Nanobody replacements against an Acinetobacter BapA/Bap/LapF prefix-like domain

A histidine sits on a loop at this site, flanked by isoleucines and near a proline-bearing tail. The target is a BapA/Bap/LapF family prefix-like domain-containing protein from Acinetobacter ursingii, possibly just one domain of it. Every structure and effect on binding here is computed, not measured, and may be mistaken.

Target sequence: MPEIQIIAKASHAILSTTTAATTKLTEASVVLVKVPSTDVKSVLRDGTNAVVELKNGEKIIIQDFFSTQTATNNSLVFEDTPNKLMWAQFVDAQGNAINPVIYEPLNTVDPL

Starting nanobody: EVQLVESGGGLVQAGGSLRLSCVASGIDISNIGLAWYRQPPGNERDWVATIVSALKFYADSVKGRFTVSRDNAKNTLYLQMNSLEPEDTATYYCWDDKNKIWGQGTLVTVSS

Here is the predicted structure of the unmutated complex.
Amino acid sequence: MPEIQIIAKASHAILSTTTAATTKLTEASVVLVKVPSTDVKSVLRDGTNAVVELKNGEKIIIQDFFSTQTATNNSLVFEDTPNKLMWAQFVDAQGNAINPVIYEPLNTVDPL
Amino acid sequence: EVQLVESGGGLVQAGGSLRLSCVASGIDISNIGLAWYRQPPGNERDWVATIVSALKFYADSVKGRFTVSRDNAKNTLYLQMNSLEPEDTATYYCWDDKNKIWGQGTLVTVSS
Repeated sequence: MPEIQIIAKASHAILSTTTAATTKLTEASVVLVKVPSTDVKSVLRDGTNAVVELKNGEKIIIQDFFSTQTATNNSLVFEDTPNKLMWAQFVDAQGNAINPVIYEPLNTVDPL
Repeated sequence: EVQLVESGGGLVQAGGSLRLSCVASGIDISNIGLAWYRQPPGNERDWVATIVSALKFYADSVKGRFTVSRDNAKNTLYLQMNSLEPEDTATYYCWDDKNKIWGQGTLVTVSS
């Protein structure tokens, strides 16, 4: 299981560093999954949860990623290289769902 | 045993610069969250900067003046402090979020 780091958007504190298959968000967060975006088979919504399925068959569940209190404030980020982070996009500029998700490079200084 | 050792503190005139170092031993810093905190005389420890993967976050009071970085080959976390102000006077600590370990601190005194 890849390492996951949960970073609070408000305080920028690291809330959790884990290799657990399931993590529950308690506040608006950046969820950094330490695998390349090219290793991701799919990112699906399951209720309020984001389900990341890797090409190797492993699954990562981020509980309350799509919650009504934090629905648009959580960000899912993958590490293509140590210097290239990829931000998963779930909606376009018009608010339409993007499926499959697309990945955009993320600026590294005070981004989300 | 995991240890963090800060160095590089000292006395500097306002407007000056210092670079702090935090050398880690017993862990590989390339895959963990690291942060700088500071404790002004008689006050609580305040967050200064965090580095997680390529992501860098800064307290509002230091944005544009301080830069956090790391050198994975040297297993060392850095804080470059420019345009120092008397309000930056504090003991600076590095923090390893994975192991929940503080360094011993290094004193920075900024004279007017």

Numbering runs sequentially along each chain, with no antibody scheme. The starting nanobody, our current lead, meets the target mainly through CDR2, with framework W47 resting on that histidine, target H12. Replacements are always in the binder.

1. What do F57N in CDR2 and K98T in CDR3 do? F57 lies against target I7, H12, D110 and P111, while K98 grazes target E3. The candidate ranks worse. N57 keeps only target H12, and T98 has no lasting contact. A small amide probably cannot cover the surface that the ring spans.

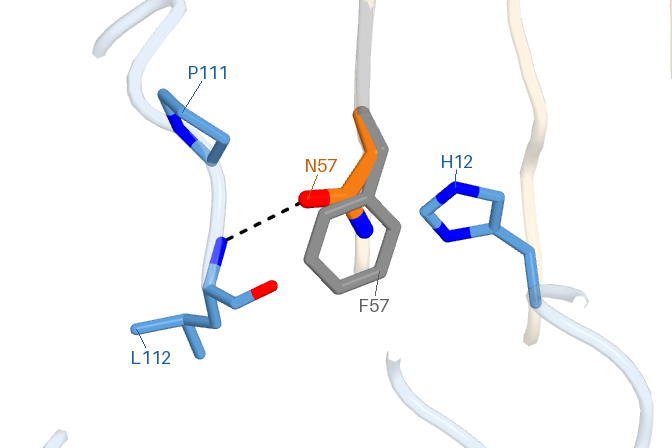
F57N near target H12, P111 and L112, with the old binder overlaid on the new pose: old side chain gray, new orange, target residues blue. Throughout, dashed lines are the polar contacts of just the one model drawn; only those that persist from model to model count as bonds in the text.

2. How does the starting design take G33W, K56F and K98H? G33 in CDR1 brushes target Q5 and I14, K56 in CDR2 pairs its backbone with target T108 and D110, and K98 grazes target E3. The calculation strongly disfavors the candidate and finds no reliable pose. Tryptophan may be too bulky for a glycine's place, though any of the three could contribute.

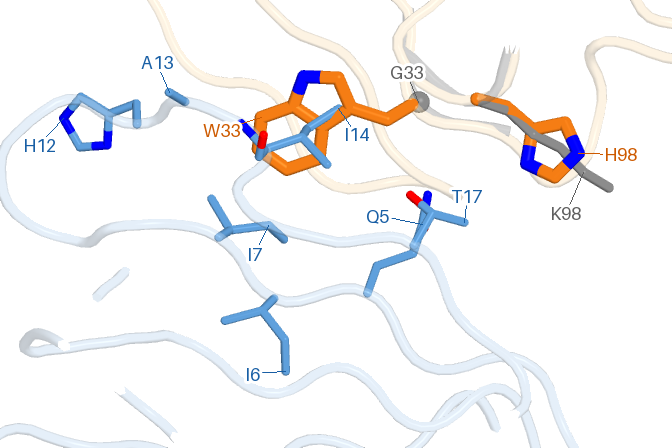
G33W and K98H overlaid on the earlier pose, near target Q5, I14 and T17.

3. What about I32Y, L55G and K56D? I32 in CDR1 lightly meets target Q5 and K34, L55 in CDR2 rests on target L85 and P111, and K56 makes the backbone pairing. This is a much poorer predicted binder, with no dependable placement. Glycine removes a hydrophobic side chain and aspartate brings negative charge near target D110; either could be costly.

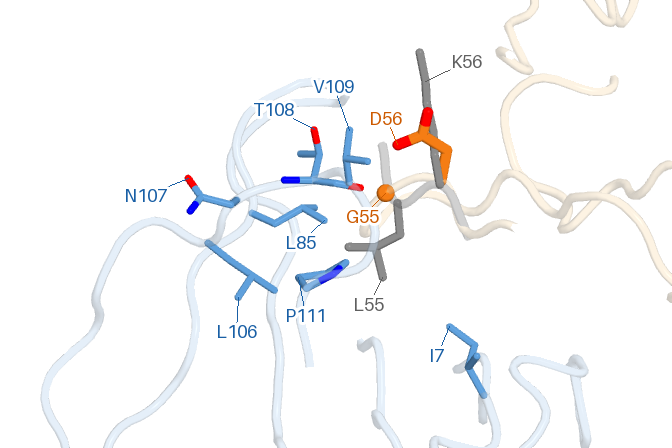
L55G and K56D overlaid on the earlier pose, near target L85, T108 and P111.

4. Does CDR2 gain or lose from S53P and Y58F? S53 hydrogen-bonds to target E79, while Y58 leans on target V109 and bonds through its backbone to target D110. The candidate ranks far worse, and its pose is uncertain. Proline is the likelier cause, since it cannot donate a hydrogen bond and restricts the loop, whereas phenylalanine keeps the ring.

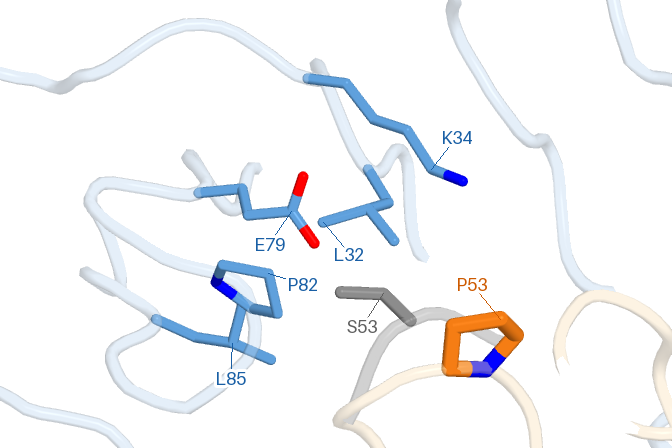
S53P among target L32, K34, E79 and L85.

5. Where do S53R and L55V take us? Serine supplies the bond to target E79, and leucine covers target L85 and P111. The modelled interface deteriorates sharply, leaving no trustworthy pose. Arginine complements glutamate in charge but may not fit a serine's space, and valine may fall short of the hydrophobic patch.

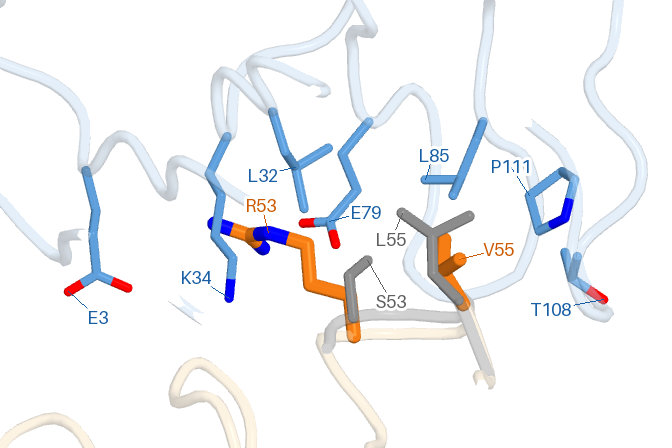
L55V and S53R overlaid on the earlier pose, near target E79, L85 and P111.

6. What follows from N31S and F57Y? N31 in CDR1 has a backbone hydrogen bond to target K34, and F57 spans target I7, H12, D110 and P111. The candidate ranks better and becomes the current lead, carrying both replacements forward. Y57 retains target H12, D110 and P111 and adds a hydrogen bond to the P111 backbone, while S31 makes no persistent contact. The added hydroxyl plausibly explains the gain, though it is not tested alone.

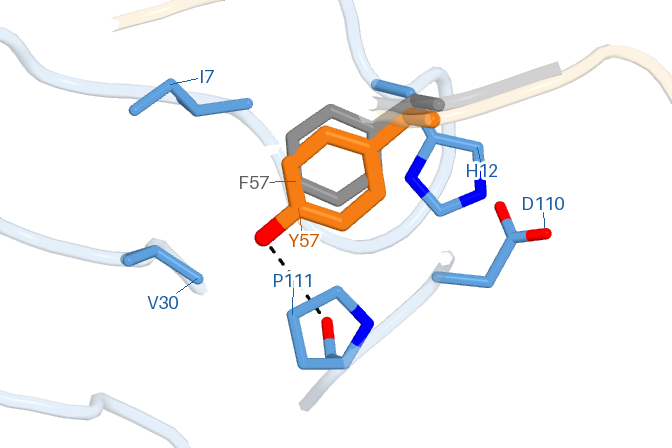
F57Y beside target I7, H12, D110 and P111.

7. How do L34Y and S53N compare with this lead? Binder L34 in CDR1 has no regular target contact, and S53 bonds to target E79. The calculation disfavors the pair. N53 keeps that bond and Y34 skims target I14. Elsewhere, S31 and D97 gain hydrogen bonds to target K34 and T17, but Y58 loses its packing on target V109. These mixed changes do not clearly explain the result.

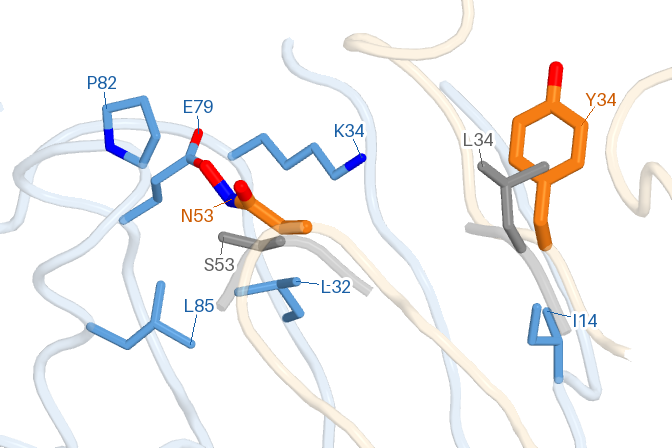
S53N and L34Y with target I14, K34 and E79.

8. What happens with V52S, L55Y and Y57F, all in CDR2? V52 sits on target I7 and I14, L55 on target L85 and P111, and Y57 bonds to the backbone of that proline. The candidate ranks far worse and cannot be placed with confidence. F57 is compatible with the starting pose, so suspicion falls more on the polar serine or the larger tyrosine at hydrophobic contacts.

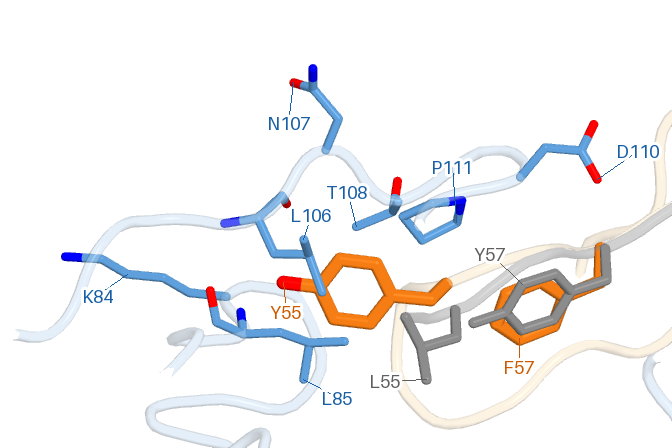
L55Y and Y57F overlaid on the earlier pose, near target L85, D110 and P111.

9. What if all three loops change, through G33N, Y58H and D97Y? G33 and CDR3's D97 each brush target I14, while Y58 engages target V109 and D110. We get a far poorer predicted binder with no settled pose. Crowding near target I14 is one possibility, and weaker packing by histidine is another.

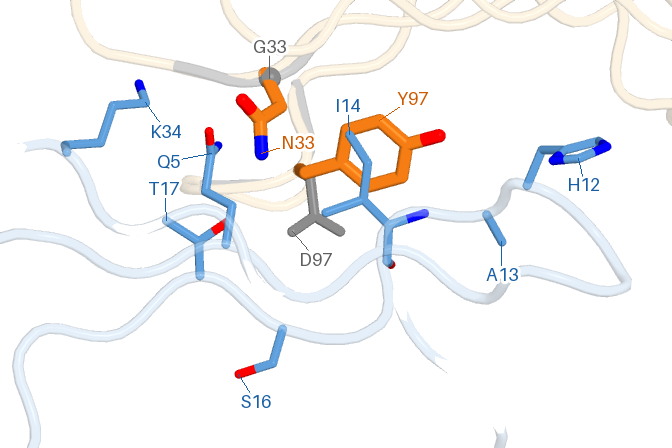
D97Y and G33N overlaid on the earlier pose, near target I14, T17 and K34.

10. And K56I with K98R? K56 pairs its backbone with target T108 and D110, and K98 now has no stable contact. The modelled interface improves, and both replacements enter the current lead. I56 preserves the pairing. R98 forms a salt bridge with target E3 and packs against target T17, despite the like charge of target K34 nearby. S31 also bonds to target K34, and D97 to the target T17 backbone. Arginine's reach and broad charged group probably help, although isoleucine, which suits an extended backbone, may share the credit.

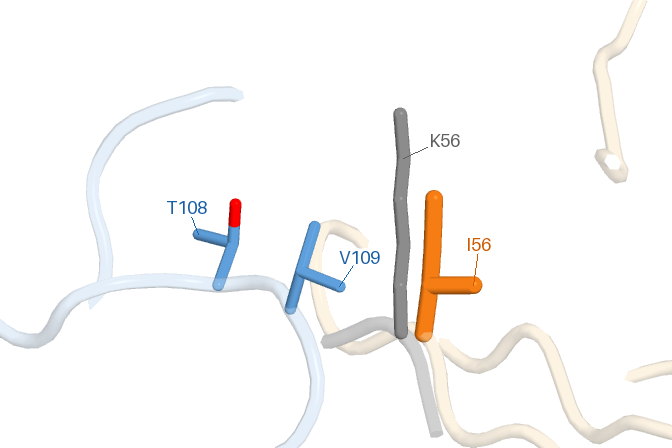
K56I beside target T108 and V109.

11. What comes of L55I and R98S? L55 covers target L85 and P111, and R98 holds target E3 and T17. This candidate ranks worse. I55 meets the same partners as leucine, but S98 only grazes target Q5 and T17, and the hydrogen bonds from S31 and D97 disappear. Losing the salt bridge and those neighboring bonds seems the better explanation.

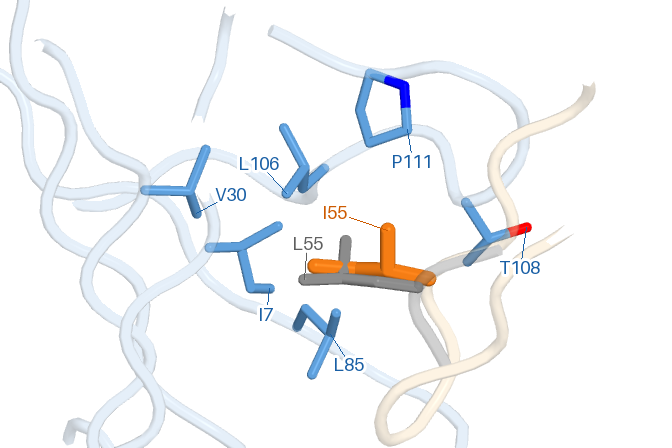
L55I among target V30, L85, L106 and P111.

12. How does the lead respond to S53G, Y57I and R98K? S53 bonds to target E79, Y57 contacts target I7, H12, D110 and P111, and R98 pairs with target E3. The candidate is heavily disfavored by the calculation, with no credible pose. Two hydroxyls, a ring and the guanidinium group go at once, so the losses may add up.

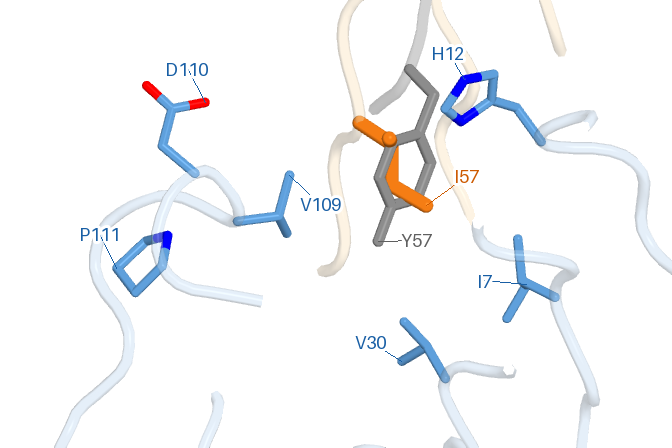
Y57I near target I7, H12, D110 and P111.

13. What is the effect of A54D, L55F and D97N? A54 in CDR2 nestles against target N83, L85 and T108, L55 lies on target L85 and P111, and D97 touches target I14 and bonds to T17. The ranking falls steeply, and no reliable pose emerges. A charge and a larger ring may both be awkward beside target L85, though the amide cannot be cleared.

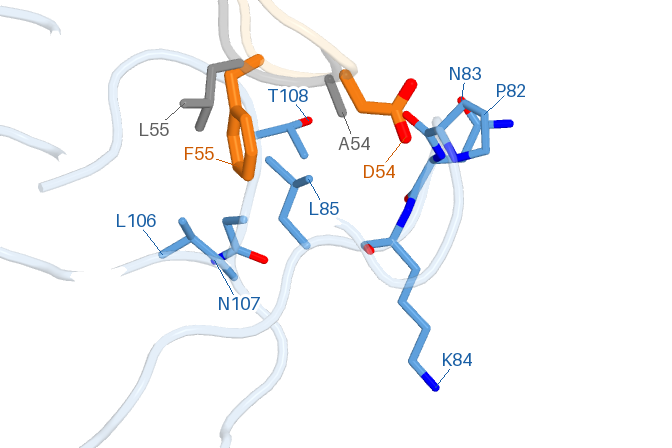
L55F and A54D overlaid on the earlier pose, near target N83, L85 and T108.

14. What do S31A, I32L and I56M bring? S31 has a backbone bond to target K34, I32 brushes the same lysine, and I56 pairs with target T108 and D110. The result is a poorer predicted binder. M56 keeps the pairing and adds packing on target T108, but A31 and L32 make only glancing contacts. The bond to target K34 goes, and D97 and R98 both lose hold of target T17. Small shifts in CDR1 may unsettle neighboring CDR3.

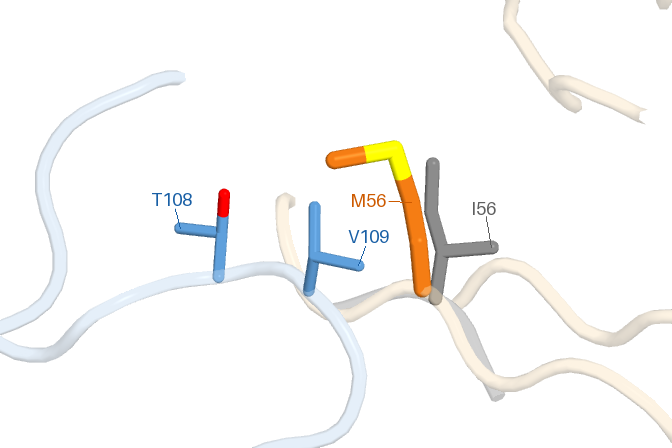
I56M beside target T108 and V109.

15. How do G33I and L55N fare? G33 lies lightly against target Q5, I14 and K34, and L55 covers target L85 and P111. The modelled interface deteriorates greatly, and the pose is unresolved. Isoleucine may crowd the glycine's position, while asparagine puts a polar group on a nonpolar patch.

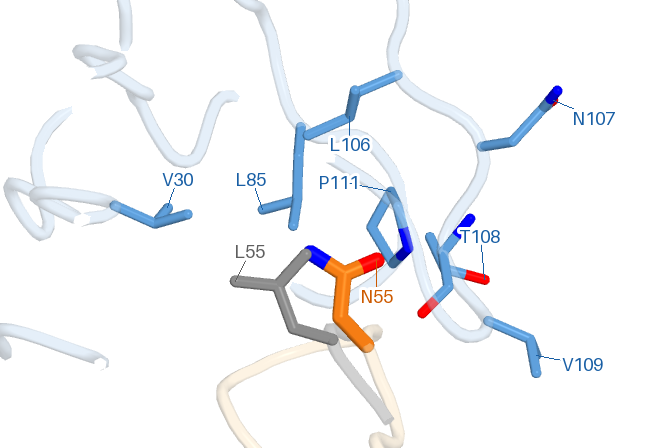
L55N overlaid on the earlier pose, near target V30, L85 and P111.

16. What should we expect of I32H, Y58F and D97E? I32 grazes target K34, Y58 engages target V109 and D110, and D97 touches target I14 and bonds to both the side chain and backbone of T17. The calculation favors this candidate, so all three join the current lead. F58 keeps the tyrosine's contacts, suggesting that the hydroxyl is dispensable and that proline is the problem in candidate 4. E97 keeps target I14 and the T17 side-chain bond, H32 skims target Q5, and Y57 leaves target I7. The contacts do not account for the gain.

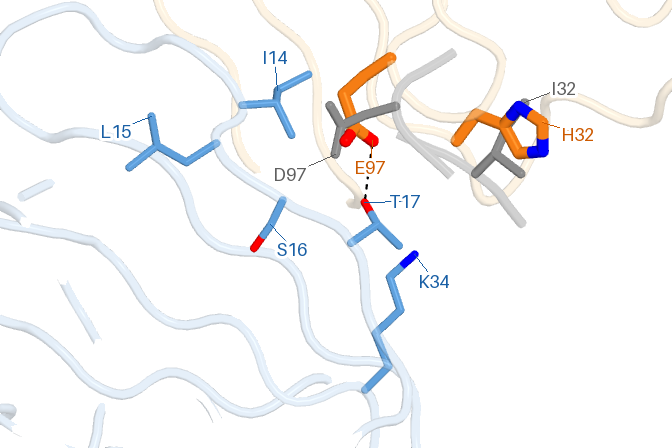
D97E and I32H near target I14, T17 and K34.

17. What do S53V and Y57F do to this lead? S53 bonds to target E79, and Y57 lies on target H12, D110 and P111, bonding to the proline's backbone. The candidate ranks far worse. V53 packs against target L32 and E79 without a hydrogen bond, F57 keeps only its packing on target H12 and P111, and A54 loses target N83. Nonpolar contact apparently cannot make up for the two lost hydroxyls.

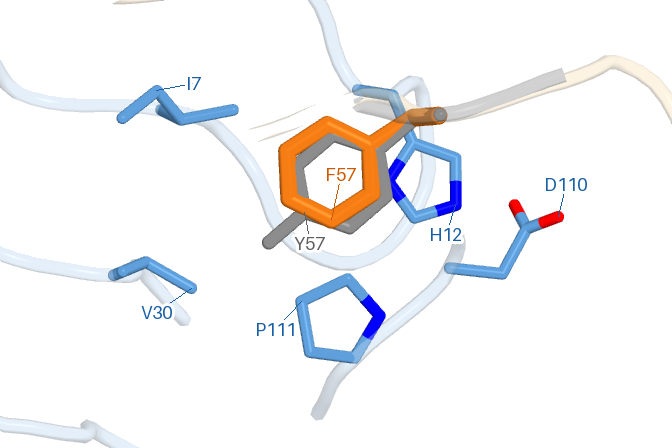
Y57F near target H12, D110 and P111.

The best design is candidate 16, which carries N31S, I32H, K56I, F57Y, Y58F, D97E and K98R. It ranks far better than the start and has a confidently predicted interface.

Final nanobody: EVQLVESGGGLVQAGGSLRLSCVASGIDISSHGLAWYRQPPGNERDWVATIVSALIYFADSVKGRFTVSRDNAKNTLYLQMNSLEPEDTATYYCWDERNKIWGQGTLVTVSS

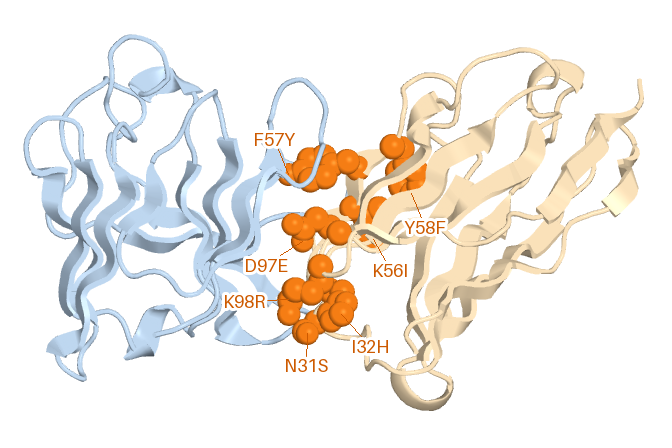
The final complex, target pale blue and binder pale orange, with side chains that differ from the start as orange spheres.

What does this target want? The predictions favor a CDR2 whose backbone, at binder positions 56 and 58, hydrogen-bonds to the target's T108 to D110 stretch, with isoleucine and phenylalanine suiting those places. They favor tyrosine at 57, covering target H12 and bonding to the P111 backbone, and a small hydroxyl at 53 for target E79. Modest nonpolar side chains belong at 52, against target I7 and I14, and at 54 and 55, around target L85. Binder W47 and T50 support the contact around target H12. In CDR3, the predictions favor an acid at 97 for target T17 and arginine at 98 for target E3.

They argue against enlarging binder G33, replacing S53 or L55, putting a charge at 54, or removing the ring at 57. Every such candidate ranks lower, but each carries other replacements too, so these cautions remain inferences.